The target was an S1 motif domain-containing protein from Bacteroidota. The starting nanobody bound in the model at a site made of strands and loops, with a helix at its edge.

Target sequence: MDLQVGDKVKLIIERETPLGYNVLIEGEIEGLLYRSDVFSEMEEGMEGIGFIKNIREDGKIDVSLRPQGYLNVIDHDANIVLESLRESPDGYLLVTDKSAPETIRAQFNMSKKSYKKALGNLYKEKLINITSDRIELIN

Starting nanobody: QLQLVESGGGLVQAGGSMRLSCAASGSIIGLEMGWHRQAPGKQRELVAAIGNTRTRYDDSVKGRFTISRDNTKNTVYLQMNSLKVEDTAVYYCARIISTPFVAFYYWGQGTQVTVSS

Computed backbone of the complex, before any changes:
Amino acid sequence: MDLQVGDKVKLIIERETPLGYNVLIEGEIEGLLYRSDVFSEMEEGMEGIGFIKNIREDGKIDVSLRPQGYLNVIDHDANIVLESLRESPDGYLLVTDKSAPETIRAQFNMSKKSYKKALGNLYKEKLINITSDRIELIN
Amino acid sequence: QLQLVESGGGLVQAGGSMRLSCAASGSIIGLEMGWHRQAPGKQRELVAAIGNTRTRYDDSVKGRFTISRDNTKNTVYLQMNSLKVEDTAVYYCARIISTPFVAFYYWGQGTQVTVSS
């Protein structure tokens, strides 16, 4: 199996350790998901997609839940907005970069400046569309 | 470790209805849960998901399928109406953990749903 840094791979979460989580990569290769690279507690047996972060000289592999290199291009605030869109039943929200600061703070606990930056990030990465009255997931 | 056991699958005529159940071995309060399906030779795809207050549906089932939960019974349901032959698949219950970039799943064993013409 030829793995390269940045490759999108299937992960199975295994034993939690002081450093994070042991994982099984593509059902075959042991790897490490550092605690600093997760956003929430993971559970043994969970499956998902991750990314090759580093391949050590001895063959041990570090993985991340973030795209690597230039593919790791959205920040924390952008992630908050994207998650809110994913939780929306219809895949859109009625809060735009033109919404009042109080509305933005109530919805996302962020400033209007931070919100506009987050939307710009998501739009540049083709993760959302922005219309005059809403933001919405692409796809 | 949360165990998920699906039931309620089987054979059904097109146009018919079927209700799937997913019994969890522990509390599902606060968890995002979902139903996915996998037809032969295809990738597993989301059918419906339910969080605390919100539901999501794949466009192909919207209006025909309803996901619901009973937190006191630790059970998630999928009510499937107006079934079509193309709904034939193995249906998997899942616990879903979403990160900003990817999602992780804990899967049940699956239950077969076969829709005959």

Residues are numbered sequentially along each chain, without an antibody scheme. The structures were computer models, and every effect on binding was predicted from them rather than measured.

The first variant was I97→V/Y105→F, both in the nanobody's CDR3 loop. I97 rested against target M46, and Y105 shared a backbone hydrogen bond with target E47. It ranked higher and became the parent sequence for further substitutions. Both contacts survived, and binder F101 additionally reached target Y70, but the unchanged local contacts did not explain the gain.

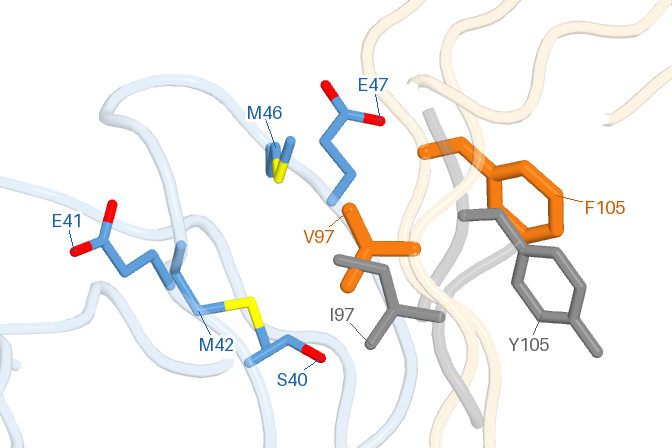
I97→V/Y105→F is shown with old side chains in gray, new ones in orange and target residues, including M46 and E47, in blue. Only one of the repeated predictions is pictured each time, with dashes for its possible hydrogen bonds; the text follows the consensus of the predictions, so the two can differ.

F101→G/V102→S altered neighbouring hydrophobic residues in CDR3. F101 lay against target R66, P67 and Y70, and V102 against target I49, F51 and L65. Computed binding went down. The nanobody shifted, with glycine forming a backbone hydrogen bond to target L65 and serine only grazing target I49. The new bond probably could not repay the lost nonpolar packing.

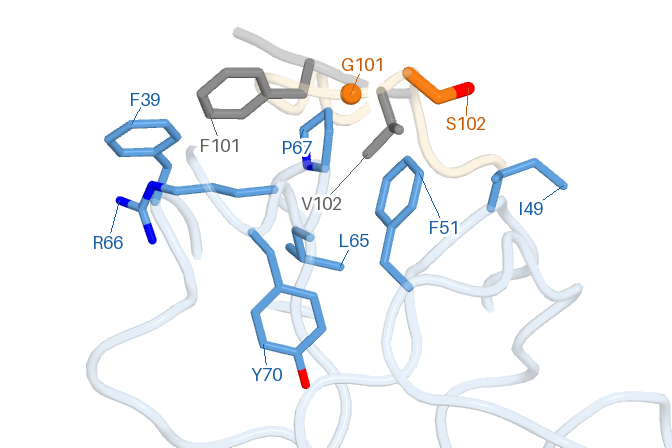
F101→G/V102→S is shown with target I49, F51, L65, R66, P67 and Y70.

F101→G/A103→S removed the same ring from target R66, P67 and Y70, and changed an alanine that skimmed target E47, G48 and I49. This variant ranked far lower. It could not be placed reliably, so its contacts were unknown, although both F101→G results suggested that the ring helped seat the loop.

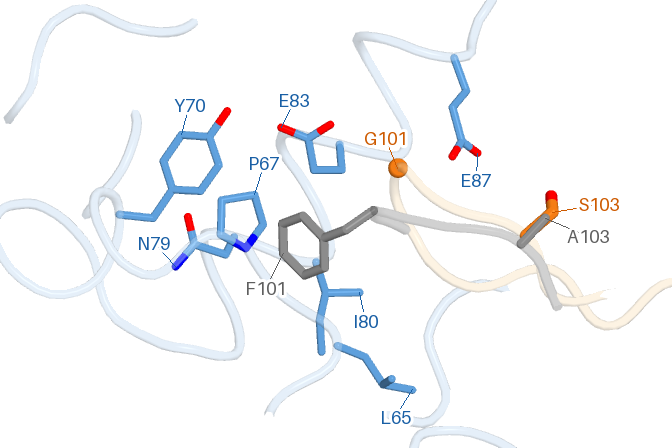
F101→G/A103→S is overlaid on the parent's pose near target L65, P67 and Y70.

G51→R/S98→R put arginines into CDR2 and CDR3. G51 had no consistent contact, and S98 only brushed target S40. The pair was predicted to be advantageous and was carried forward. R51 formed salt bridges with target E83 and E87, while R98 lay against target R86 despite their like charges. Reaching this largely acidic helix plausibly helped, though the two contributions could not be separated.

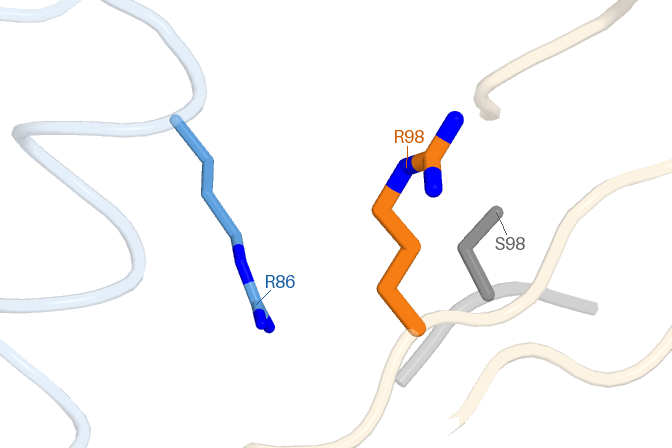
S98→R is shown beside target R86.

R54→D/F104→T changed a CDR2 residue touching target E87 and P89, and a CDR3 ring nestled among target L11, I13, M42, L65 and the stretch from M46 to I49. Computed binding went down sharply, and no dependable pose emerged. Threonine would probably underfill that hydrophobic pocket, and aspartate might be repelled by target E87.

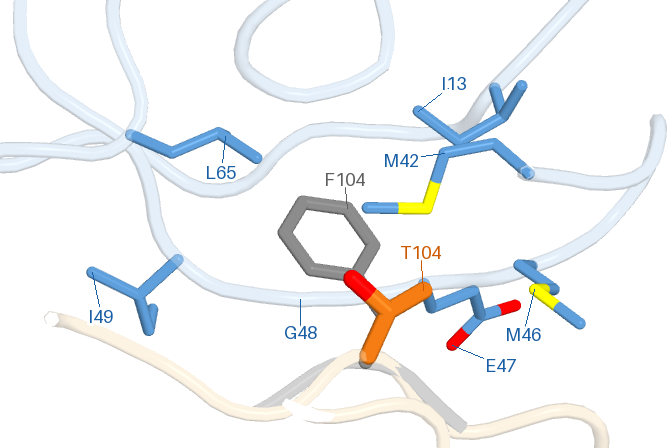
F104→T is overlaid on the parent's pose among target I13, M42, M46 and L65.

In R54→L/R95→G, the first arginine had touched target E87 and P89, while the second, in CDR3, had made a salt bridge to target E43 and leaned on M46. The variant ranked lower. L54 covered target E87, S88 and P89, but G95 made no lasting contact. Losing the salt bridge was the likelier cost, even though binder Y106 picked up a hydrogen bond to target E43.

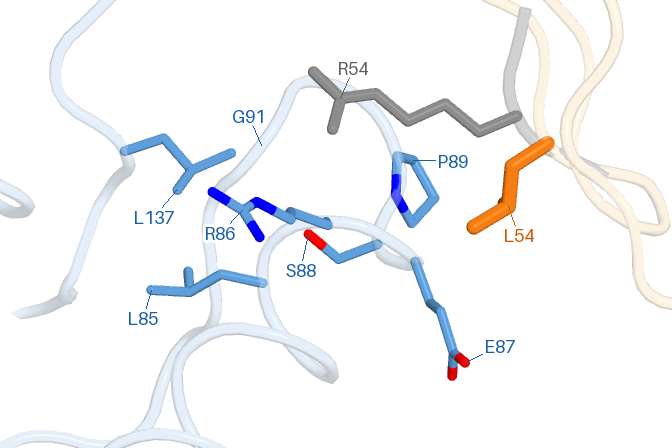
R54→L is shown with target E87, S88 and P89.

P100→G/A103→L replaced a CDR3 proline that touched target I74 and hydrogen-bonded through its backbone to R86, along with the alanine skimming target E47 to I49. It was predicted to be strongly damaging. Glycine kept the hydrogen bond but lost the packing, and leucine added no real contact. Exchanging a rigid proline for glycine may also have loosened the loop.

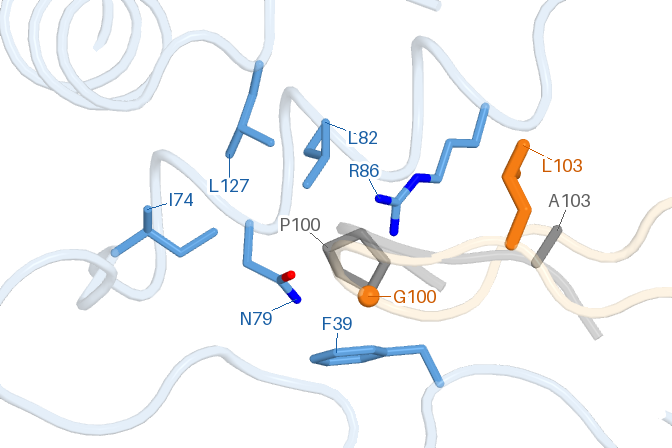
P100→G/A103→L is shown with target F39, I74 and R86.

R54→I/F105→D changed the arginine beside target E87 and P89 and the phenylalanine whose backbone paired with target E47. It ranked far below the parent sequence. I54 touched target E87 and S88, and D105 kept the backbone bond, but binder framework residue W107 lost its hydrogen bond to target E47. A carboxylate so near that glutamate was probably unfavorable.

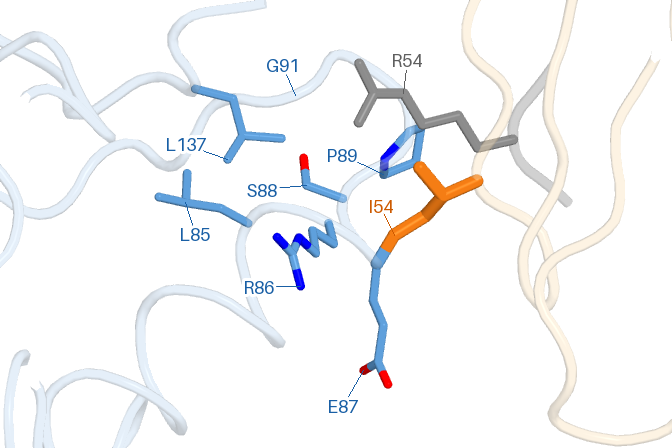
R54→I is shown with target E87, S88 and P89.

F104→Y/F105→T altered both the ring in the hydrophobic pocket and its neighbour paired with target E47. Computed binding went down steeply. Y104 retained the pocket contacts and added a hydrogen bond to the backbone of target I49. T105 held its backbone pairing, although the bond from binder W107 to target E47 disappeared again. Burying a hydroxyl may have cost more than its bond returned, or the ring at binder position 105 may have supported the loop.

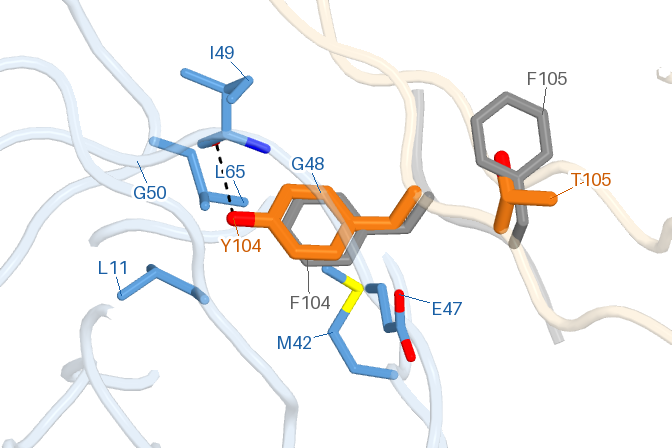
F104→Y/F105→T is shown with target L11, M42, E47 and I49.

R54→W/T99→Q involved both loops. R54 lay on target E87 and P89, while T99 touched target L65 and made a backbone hydrogen bond to R86. Computed binding went up, and this variant became the parent sequence. W54 spread over target P89, D90, G91 and L137, pairing its backbone with that of P89. Q99 kept the threonine's contacts and added hydrogen bonds to the backbone of target F39 and S40. Binder R51 now bonded to the backbone of target R86. A broad ring likely suited the proline-containing loop, and the longer amide could reach exposed backbone, but neither substitution was tested alone.

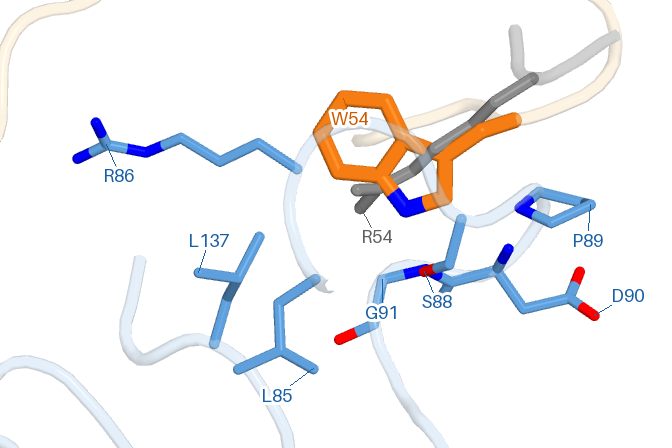
R54→W is shown with target P89, D90, G91 and L137.

P100→G/F101→Y came next. In the new parent sequence, P100 rested on target F39, and F101 contacted target R66, P67, I74, E125 and L127. The variant ranked much lower. G100 kept its backbone bond to target R86 but left F39, while Y101 gained a hydrogen bond to target E125 and gave up R66 and P67. Lost packing and greater flexibility apparently outweighed the new polar contact.

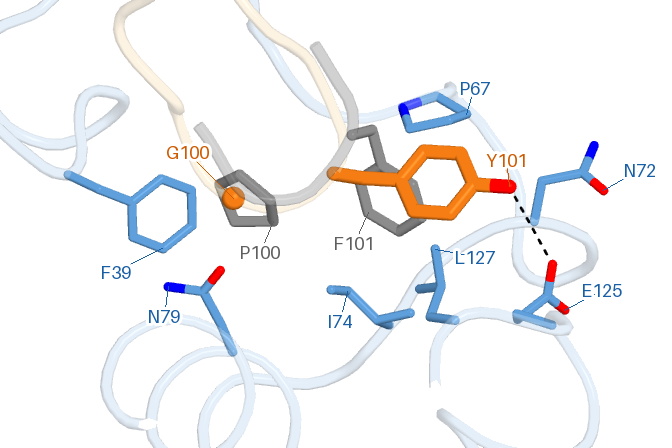
P100→G/F101→Y is shown with target F39, P67, I74, E125 and L127.

R51→K/V97→K introduced lysines where R51 had bonded to the backbone of target R86 and lain along R86 and E87, and where V97 had touched target S40, M42 and M46. The prediction was that this was severely damaging. K51 found no stable partner, and K97 bonded to the backbone of target E41 but retained packing only with M46. Positive charge alone seemed unable to replace arginine's reach and hydrogen bonding, and lysine may have suited the methionine patch poorly.

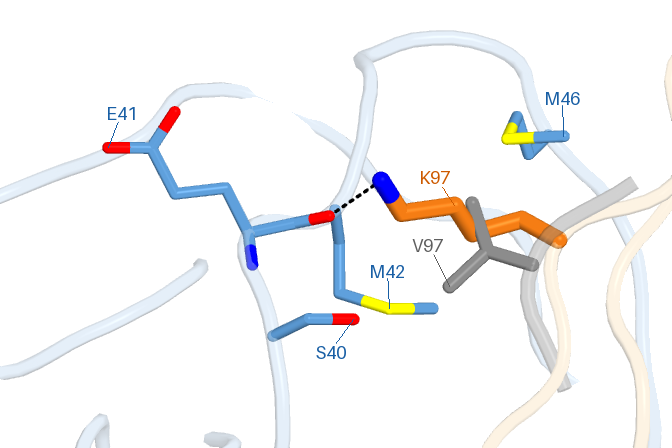
V97→K is shown with target S40, E41, M42 and M46.

R51→Y/F105→T exchanged the arginine on target R86 and E87 and the phenylalanine paired with target E47. Computed binding went far down. The nanobody moved, Y51 scarcely reached target E87, and binder W54 lost target G91, while T105 kept the backbone bond. Tyrosine probably could not reproduce arginine's hold on the helix, though losing F105 may also have mattered.

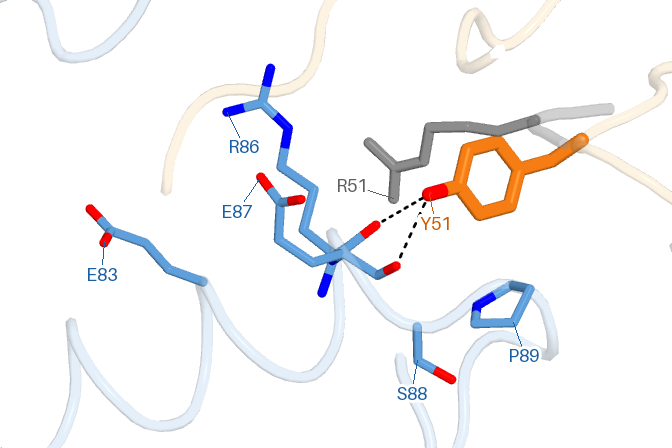
R51→Y is shown with target E83, R86 and E87.

P100→W/F104→W enlarged the proline on target F39 and the phenylalanine in the pocket. The result ranked far lower. W100 contacted target F39, R66, H76 and N79 and bonded to the backbone of D37. W104 kept the pocket contacts and bonded to the backbone of target I49. These richer contacts did not explain the loss; crowding or loop strain was possible.

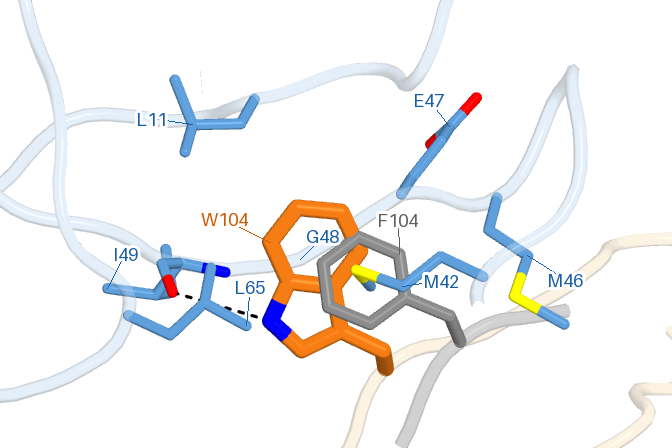
F104→W is shown among target L11, M42, M46, I49 and L65.

R51→Y/Q99→G replaced two side chains that hydrogen-bonded to the target backbone, the arginine at R86 and the glutamine at F39 and S40. Together they were predicted to be highly damaging. In a shifted pose, Y51 had no persistent contact, G99 only grazed target F39, and binder W54 slipped off target D90 and G91. The lost bonds had probably helped position both loops.

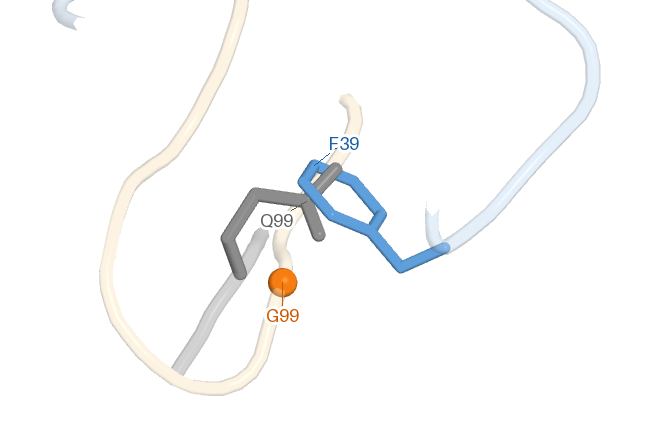
Q99→G is shown near target F39, with the parent binder overlaid on the variant's pose.

F104→T/F105→L changed the ring enclosed by target L11, I13, M42, M46 and L65, plus the residue paired with target E47. Computed binding went down greatly. As with the earlier threonine at binder position 104, the model found no trustworthy placement, consistent with the pocket needing a large hydrophobic occupant.

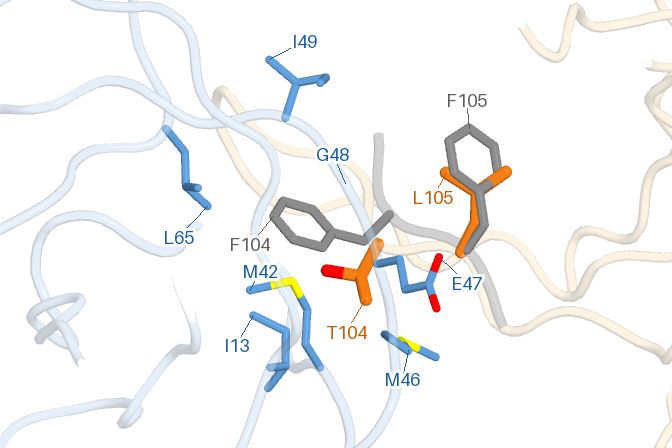
F104→T/F105→L is overlaid on the parent's pose near target I13, M42, E47 and L65.

W54→R/F104→L restored arginine where tryptophan covered target P89, D90, G91 and L137, and put an aliphatic side chain in the phenylalanine's pocket. It ranked lower than the parent sequence. R54 touched only target P89 and G91, without the backbone bond, and L104 no longer reached target L11, M46 or L65. Leucine seemed to fill the pocket only partly, but either substitution could have caused the decline.

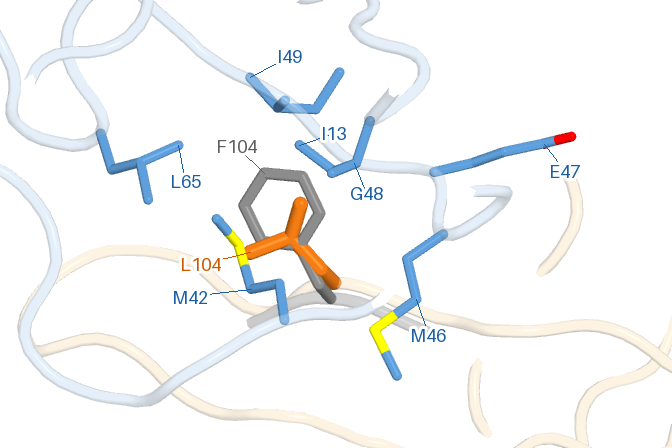
F104→L is shown among target I13, M42, M46 and L65.

The best design overall carried G51→R/R54→W/I97→V/S98→R/T99→Q/Y105→F. It ranked far higher than the starting nanobody, and its interface was predicted with confidence.

Final sequence: QLQLVESGGGLVQAGGSMRLSCAASGSIIGLEMGWHRQAPGKQRELVAAIRNTWTRYDDSVKGRFTISRDNTKNTVYLQMNSLKVEDTAVYYCARIVRQPFVAFFYWGQGTQVTVSS

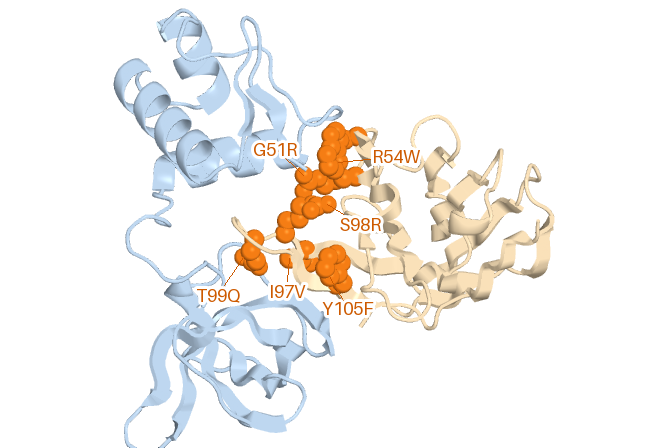
The whole final complex is shown with the target in pale blue, the binder in pale orange and the substituted side chains as orange spheres.

The predictions favored a largely hydrophobic CDR3 supported by CDR2, although substitutions always came in pairs, so preferences at single positions remained inferences. In CDR3, they favored phenylalanine at 104 for the pocket of target L11, I13, M42, M46 and L65, proline at 100, phenylalanine at 101 against target R66 and P67, and compact nonpolar residues at 97 and 102. Around this core, binder R95 paired with target E43, binder R98 lay on target R86, and binder Q99 reached the target backbone at F39 and S40. Binder F105 and W107 both hydrogen-bonded to target E47. In CDR2, the preference was for arginine at 51 against the target helix and tryptophan at 54 over target P89.

The predictions disfavored variants with glycine at binder position 95 or at 99 to 101, with smaller, larger or more polar residues at 104, with no aromatic ring at 105, or with lysine or tyrosine at 51. Extra hydrogen bonds appeared in several lower-ranked variants, so the models favored adding them only where the existing packing and loop shape could be preserved.